Substitutions in a minibinder against holo-[acyl-carrier-protein] synthase

The target was holo-[acyl-carrier-protein] synthase: MILGIGLDIVELERIKKALDKNHDAFSKRILTTSELVEWQEISNEGRKVEFLAGRFAVKEAAAKAFGTGIGEVSFQDVCVFKDAKGKPGIHLTGNAKKMAAEMAVEQTWVSITHSSTYAIAQVILEKIRT

The starting design was a 90-residue minibinder: SEDELKRLIKELFSLLDDVKRIFGSDESKKLVKNIKKLFKSGEFRDENKYRDIQLEFINLIDANPDISKDDREKMDKAFALYNYLHFKYS

A model of the two together, with the target as the first chain:
Amino acid sequence: MILGIGLDIVELERIKKALDKNHDAFSKRILTTSELVEWQEISNEGRKVEFLAGRFAVKEAAAKAFGTGIGEVSFQDVCVFKDAKGKPGIHLTGNAKKMAAEMAVEQTWVSITHSSTYAIAQVILEKIRT
Amino acid sequence: SEDELKRLIKELFSLLDDVKRIFGSDESKKLVKNIKKLFKSGEFRDENKYRDIQLEFINLIDANPDISKDDREKMDKAFALYNYLHFKYS
């Protein structure tokens, strides 16, 4: 049973402009500690912006799936990871974890895609019958 | 409802006056003025205009790390309400 769905789209140029204004503070606001380590290992500047925009879009989409938007669900409450095959997922912490438990969320699904211009992400919150 | 929307916008504007007072900078005054204009015009529903100001808001919050806990809560409430109104009513 689908408990929530969220979608977000963001222009890479908007993320680049925000990053250029306040590089360290902006990235630390959006990225968790583990995501920040991963991001800092990226050498190509375009790929750094793409990575950050993708994570931003996932966290916005997650907050929408919970029915609040970013606020009660913070950027730090959602950690994006990729498994050994490169499939994206999320770990929920803090207030988002509490909300997921209250909603009886058993599974999360994440999809991320991008072009040269946009990052797009979708998050589904599900209760599984198995 | 329209009554709930009007109430929440009034609450946002009150929190934004606190944000302006907390920072006291020309940047914060300009941001608060632009957010109020966005809501008065109904343009807070437009994805591009919402996003431009959302990112400016994030950068304002992060540029001033020495803010008291109470002042940080007011900023966080303003930011959360800004995002919620776009999400709920767009």
């Amino acid at each position: 049973m689908i408990l929530g769905i969220g979608l977000d789209i963001v222009e890479l140029e908007r993320i680049k402009k925000a990053l250029d204004k306040n590089h360290d503070a902006f990235s630390k606001r959006i990225l968790t500690t583990s995501e920040l380590v991963e991001w800092q290992e990226i050498s190509n500047e375009g790929r750094k912006v793409e990575f950050l925009a993708g994570r931003f879009a996932v966290k916005e989409a997650a907050a929408k799936a919970f029915g609040t938007g970013i606020g009660e669900v913070s950027f730090q409450d959602v950690c994006v990871f990729k498994d050994a095959k490169g499939k994206p997922g999320i770990h929920l912490t803090g207030n988002a974890k509490k909300m997921a438990a209250e909603m009886a969320v058993e599974q999360t699904w994440v999809s991320i895609t991008h072009s040269s211009t946009y990052a797009i992400a979708q998050v589904i919150l599900e209760k599984i019958r198995t | 409802s329209e009554d709930e929307l009007k109430r929440l916008i009034k609450e946002l504007f009150s929190l934004l006056d606190d944000v302006k007072r907390i920072f006291g900078s020309d940047e914060s005054k300009k941001l608060v003025k632009n957010i109020k204009k966005l809501f008065k015009s109904g343009e807070f529903r437009d994805e591009n205009k919402y996003r431009d100001i959302q990112l400016e808001f994030i950068n304002l919050i992060d540029a001033n790390p020495d803010i008291s806990k109470d002042d940080r809560e007011k900023m966080d409430k303003a930011f959360a309400l800004y995002n919620y109104l776009h999400f709920k009513y767009s």

All structures and binding effects here were computed rather than measured, and would need confirming by experiment.

The first mutant combined R51M and D62L in binder helix 3, and the modelled interaction became much weaker. R51 had formed salt bridges with target D8 and E60 while lying against R14 and F56, and binder D62 had paired with target R29. The mutant could not be placed reliably, so its contacts were unknown. Losing charge pairs was a plausible cause, though neither substitution was tested alone. The starting design remained the incumbent.

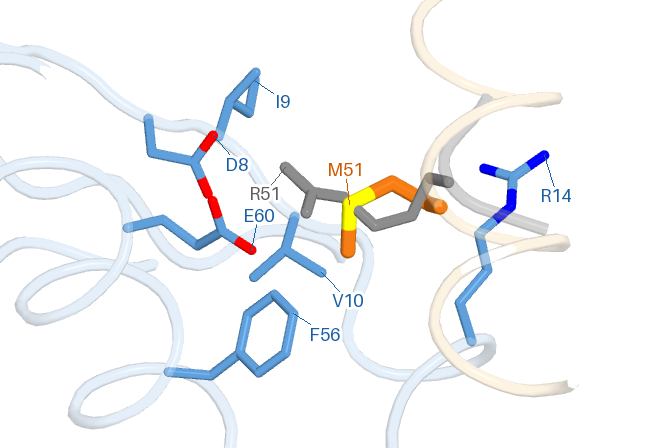
R51M laid onto the earlier pose near target D8, R14, F56 and E60, with the old side chain gray, the new one orange and target residues blue. Only one of the repeated predictions is pictured each time, with dashes for its possible hydrogen bonds; the text goes by what most predictions agree on, which may be fewer bonds.

Y84K, in helix 4, gave a large predicted gain and was carried forward. The tyrosine had rested against target T68, which the lysine only grazed. A flexible, charged side chain may have suited this edge of the interface better than an aromatic ring, but the contacts did not explain so large an effect.

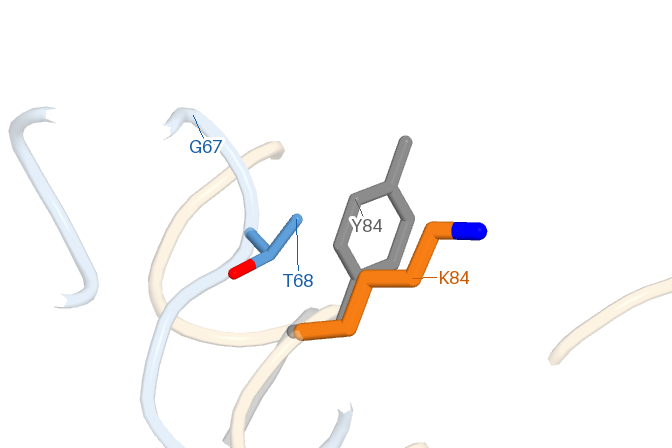
Y84K beside target G67 and T68.

F87V, one turn along the same helix, strengthened the modelled interaction further and joined the incumbent. The phenylalanine had contacted target K64, G67 and T68; the valine kept K64 and T68 and met G69 instead of G67. Elsewhere, binder E47 gained a salt bridge to target K64, binder L55 lost target A18, and binder N59 traded a hydrogen bond to the A18 backbone for contact with target K21. The smaller side chain perhaps fitted more easily against the target's glycine-rich loop.

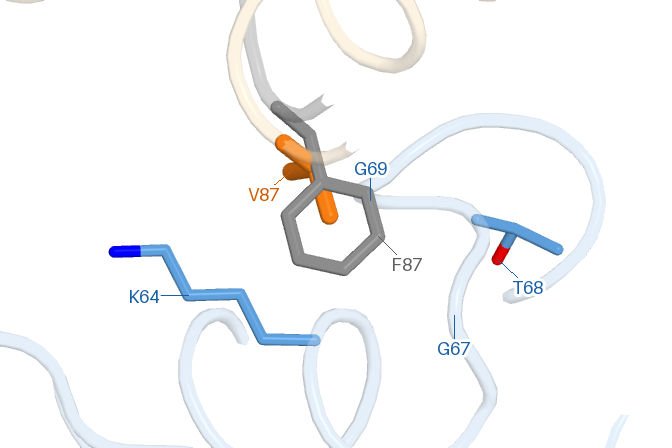
F87V with target K64, G67, T68 and G69.

A large predicted loss followed from Q54S in helix 3, and it was dropped. The glutamine had hydrogen-bonded to target E60, whereas serine made no lasting contact, probably because it was too short to reach the carboxylate. Binder V87 also lost touch with target G69.

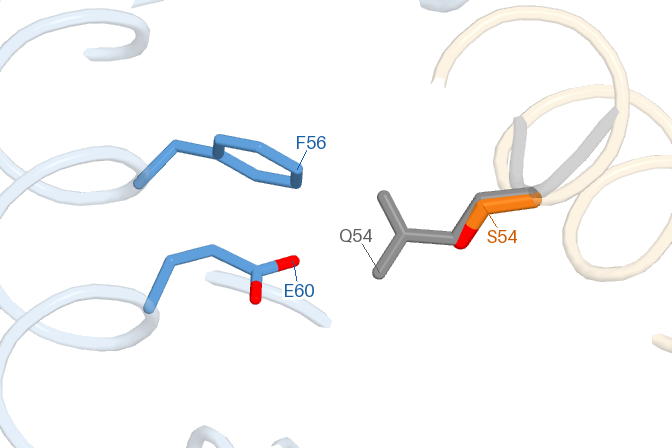
Q54S near target F56 and E60.

Pairing D62A in helix 3 with M75V in helix 4 produced a predicted gain, and this mutant became the incumbent. Alanine gave up the salt bridge to target R29 but stayed against A25 and R29, while binder position 75 had no persistent target contact before or after. Binder L55 regained target A18, and binder I58 reached target I30 and F56. The contacts of binder E47, N59 and V87 with target K64, K21 and G69, respectively, disappeared. Closer hydrophobic packing along helix 3 may have outweighed these losses, but the credit could not be divided between the substitutions.

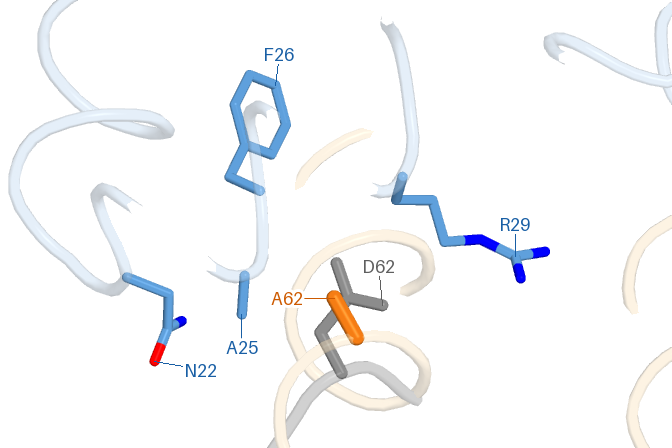
D62A among target N22, A25, F26 and R29.

With N83F in helix 4, the modelled interaction weakened sharply, and the incumbent stood. The asparagine had hydrogen-bonded to the backbone of target I70, in the glycine-rich loop. Phenylalanine's side chain could not supply that bond and may have crowded the loop, although no dependable binding arrangement emerged to show this.

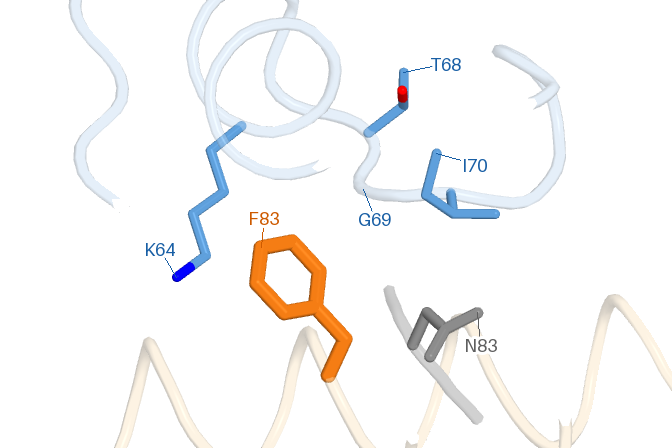
N83F near target K64, T68, G69 and I70.

N59L, in helix 3, left predicted binding essentially unchanged and was not kept. In the incumbent, the asparagine hydrogen-bonded to target N22 and the backbone of A18. Leucine instead nestled against target A18, K21 and F26, while binder L55 lost its contact with A18. Nonpolar packing apparently made up for the missing hydrogen bonds without surpassing them.

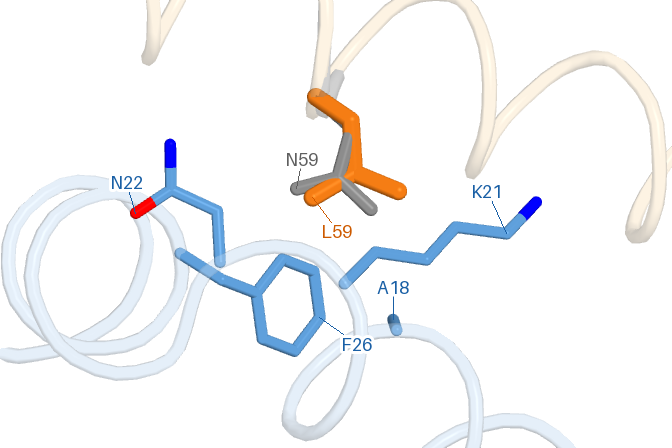
N59L with target A18, K21, N22 and F26.

The helix 3 double mutant D52N and A62K suffered a large predicted loss and was set aside. D52 had formed a salt bridge with target R14, which the neutral asparagine scarcely reached, although binder N48 gained a backbone hydrogen bond to that arginine. Lysine kept the alanine's contacts with target A25 and R29 but brought a positive charge near the latter. Either the lost charge pair or the added charge could have been responsible.

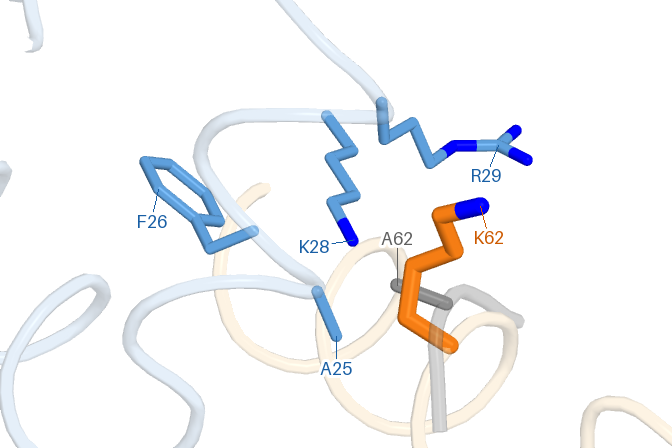
A62K beside target A25, F26, K28 and R29.

N48E, early in helix 3, made no appreciable difference to the modelled interaction, so the incumbent stayed. Glutamate remained against target R14 but lost the asparagine's hydrogen bond to it and came close to target E11. Repulsion from that acid may have cancelled any attraction to the arginine.

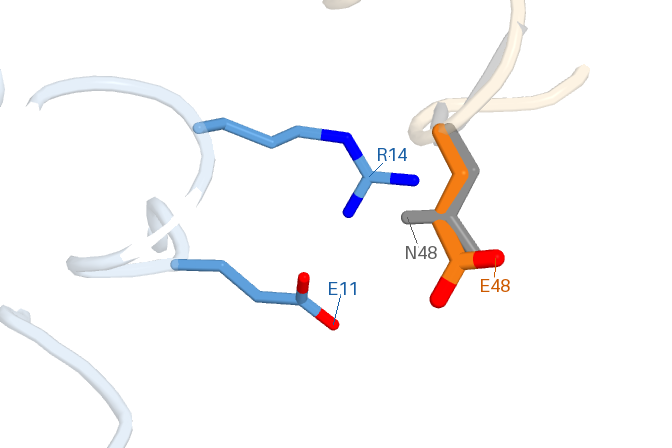
N48E with target E11 and R14.

Combining R51K in helix 3 with N83S in helix 4 weakened the modelled interaction, and neither was retained. Lysine kept the salt bridge to target D8 and the contacts with R14 and F56, adding contact with V10 and a hydrogen bond to the I9 backbone, but it no longer paired with E60. Serine preserved the hydrogen bond to the target I70 backbone. Binder E47 recovered its salt bridge to target K64, while binder I58, F79 and V87 lost target F56, F75 and K64, respectively. Arginine's broad guanidinium group was probably better at spanning the target's acids, though the serine could also have contributed to the loss.

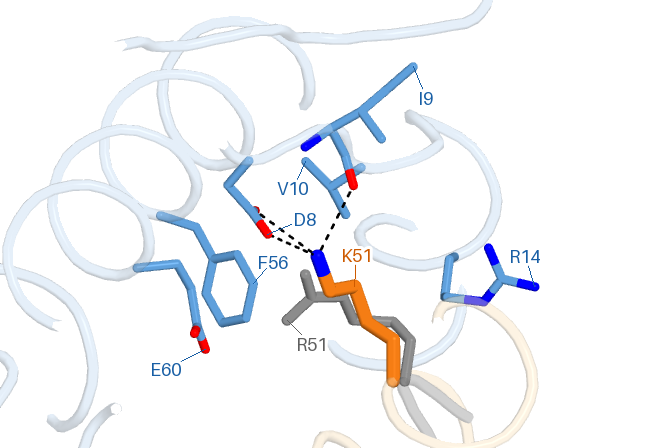
R51K among target D8, I9, V10, R14, F56 and E60.

For K74L in helix 4, the prediction was neither gain nor loss, and lysine stayed. Neither side chain made sustained contact with the target, as expected for a position outside the interface.

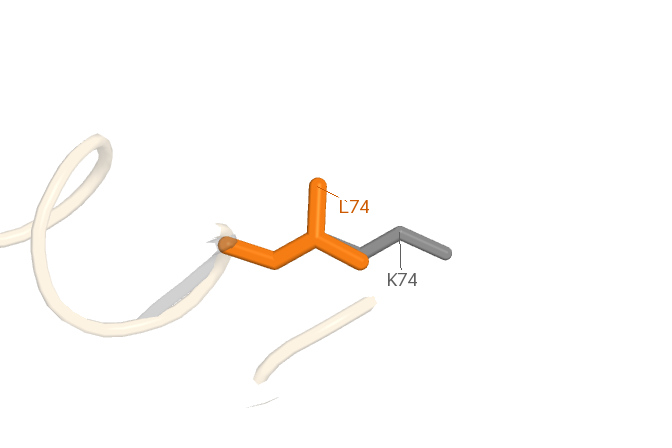
K74L, with no target residue close enough to be drawn.

N48D likewise left the modelled interaction about as strong as the incumbent's and was not adopted. Aspartate replaced the hydrogen bond to target R14 with a salt bridge, but also sat near target E11. The neighboring negative charge may have offset the new pairing.

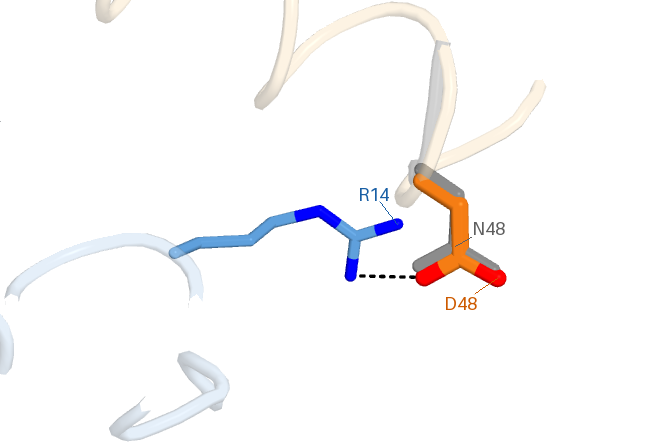
N48D beside target R14.

Together, Q54E and N59L brought no clear change in predicted binding, and the incumbent was retained. Glutamate lost the hydrogen bond to target E60 and put a like charge beside it, while leucine again lay against target A18, K21 and F26. Binder D52, L55 and F79 lost packing with target R14, A18 and F75, respectively. The contacts did not explain why this was tolerated. Set against Q54S, it suggested that side-chain length at binder position 54 might matter more than the hydrogen bond, although compensation by the leucine remained possible.

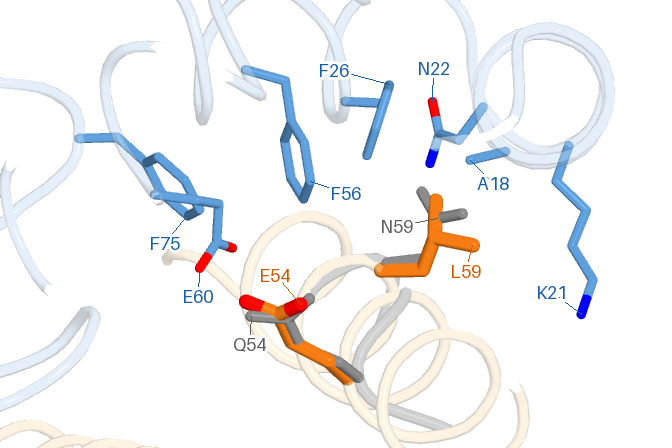
Q54E and N59L with target A18, K21, F26, F56 and E60.

The modelled interaction held level with N48H, which was not carried forward. Histidine reproduced both the asparagine's hydrogen bond to target R14 and its contact with that side chain. Binder position 48 thus seemed tolerant of several polar residues, all of which stayed against the arginine.

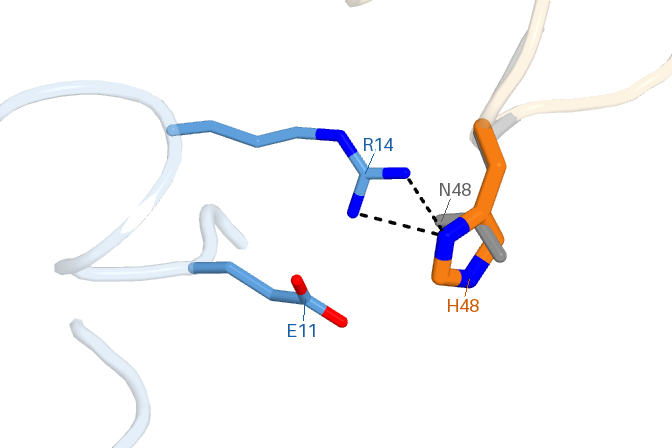
N48H near target E11 and R14.

F79Y, in helix 4, led to a predicted loss and was rejected. The phenylalanine had leaned on target F75, whereas the tyrosine contacted target I70 instead. The added hydroxyl may have been poorly accommodated in this nonpolar spot, shifting the ring away from its aromatic partner.

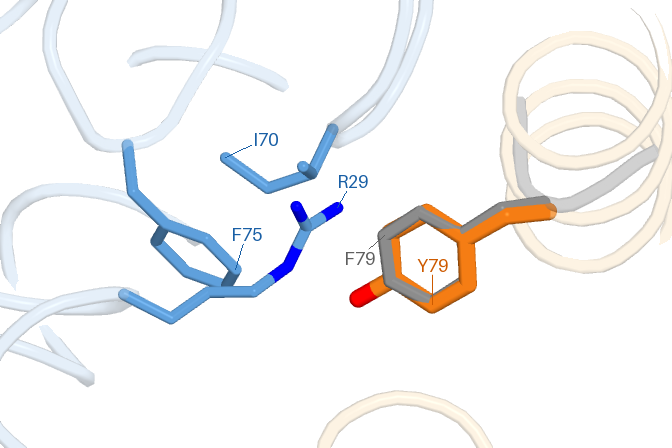
F79Y with target R29, I70 and F75.

A63T, in helix 3, left predicted binding much as it was, and alanine was kept. The alanine had only brushed target N22 and A25, while threonine made fuller contact with N22. That extra contact at the rim evidently counted for little.

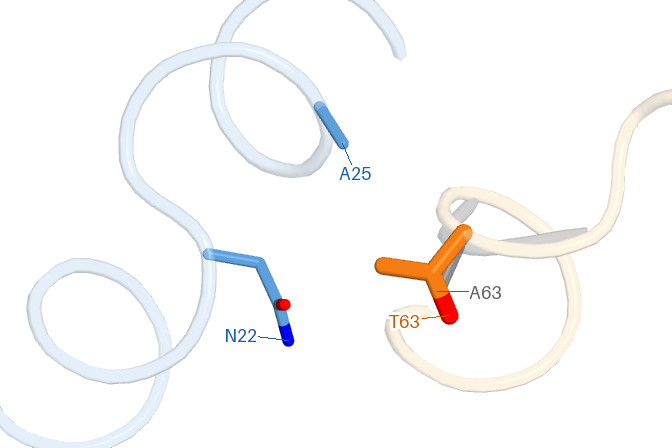
A63T beside target N22 and A25.

The best design overall carried D62A, M75V, Y84K and F87V, and its modelled interaction was much stronger than the starting design's: SEDELKRLIKELFSLLDDVKRIFGSDESKKLVKNIKKLFKSGEFRDENKYRDIQLEFINLIAANPDISKDDREKVDKAFALYNKLHVKYS

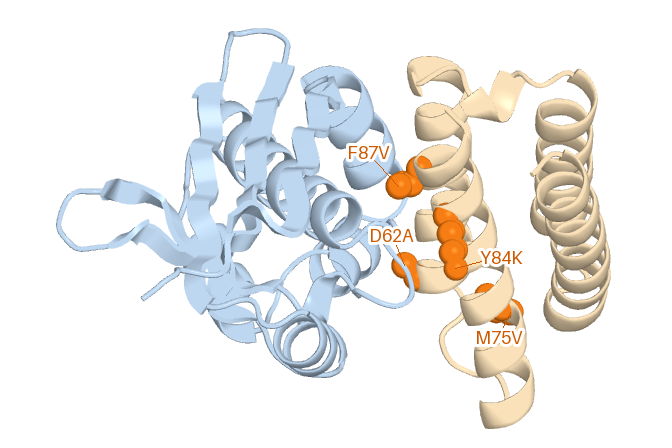
The final complex, with the target pale blue, the binder pale orange and the side chains that differ from the start as orange spheres.

The predictions favored a binder whose helix 3 matched the target's charges beside a hydrophobic patch. That meant arginine at binder position 51 to bridge target D8 and E60, and aspartate at 52 to pair with target R14, though both preferences rested on double mutants. Position 54 appeared to need a side chain of glutamine's length. Binder L55 and I58, never varied, supplied nonpolar contact around target F26 and F56. Alanine served at binder position 62, where a salt bridge proved dispensable, and positions 48, 59 and 63 accepted the alternatives tried.

On helix 4, the predictions favored phenylalanine at 79 against target F75, a small hydrogen-bonding residue such as asparagine at 83 for the target I70 backbone, lysine at 84 and a compact valine at 87. They argued against aromatic rings at binder positions 83, 84 and 87 along the target's glycine-rich loop, a ring hydroxyl at 79 and a short side chain at 54. Less certainly, they also disfavored removing the charges at 51 and 52 or placing leucine or lysine at 62.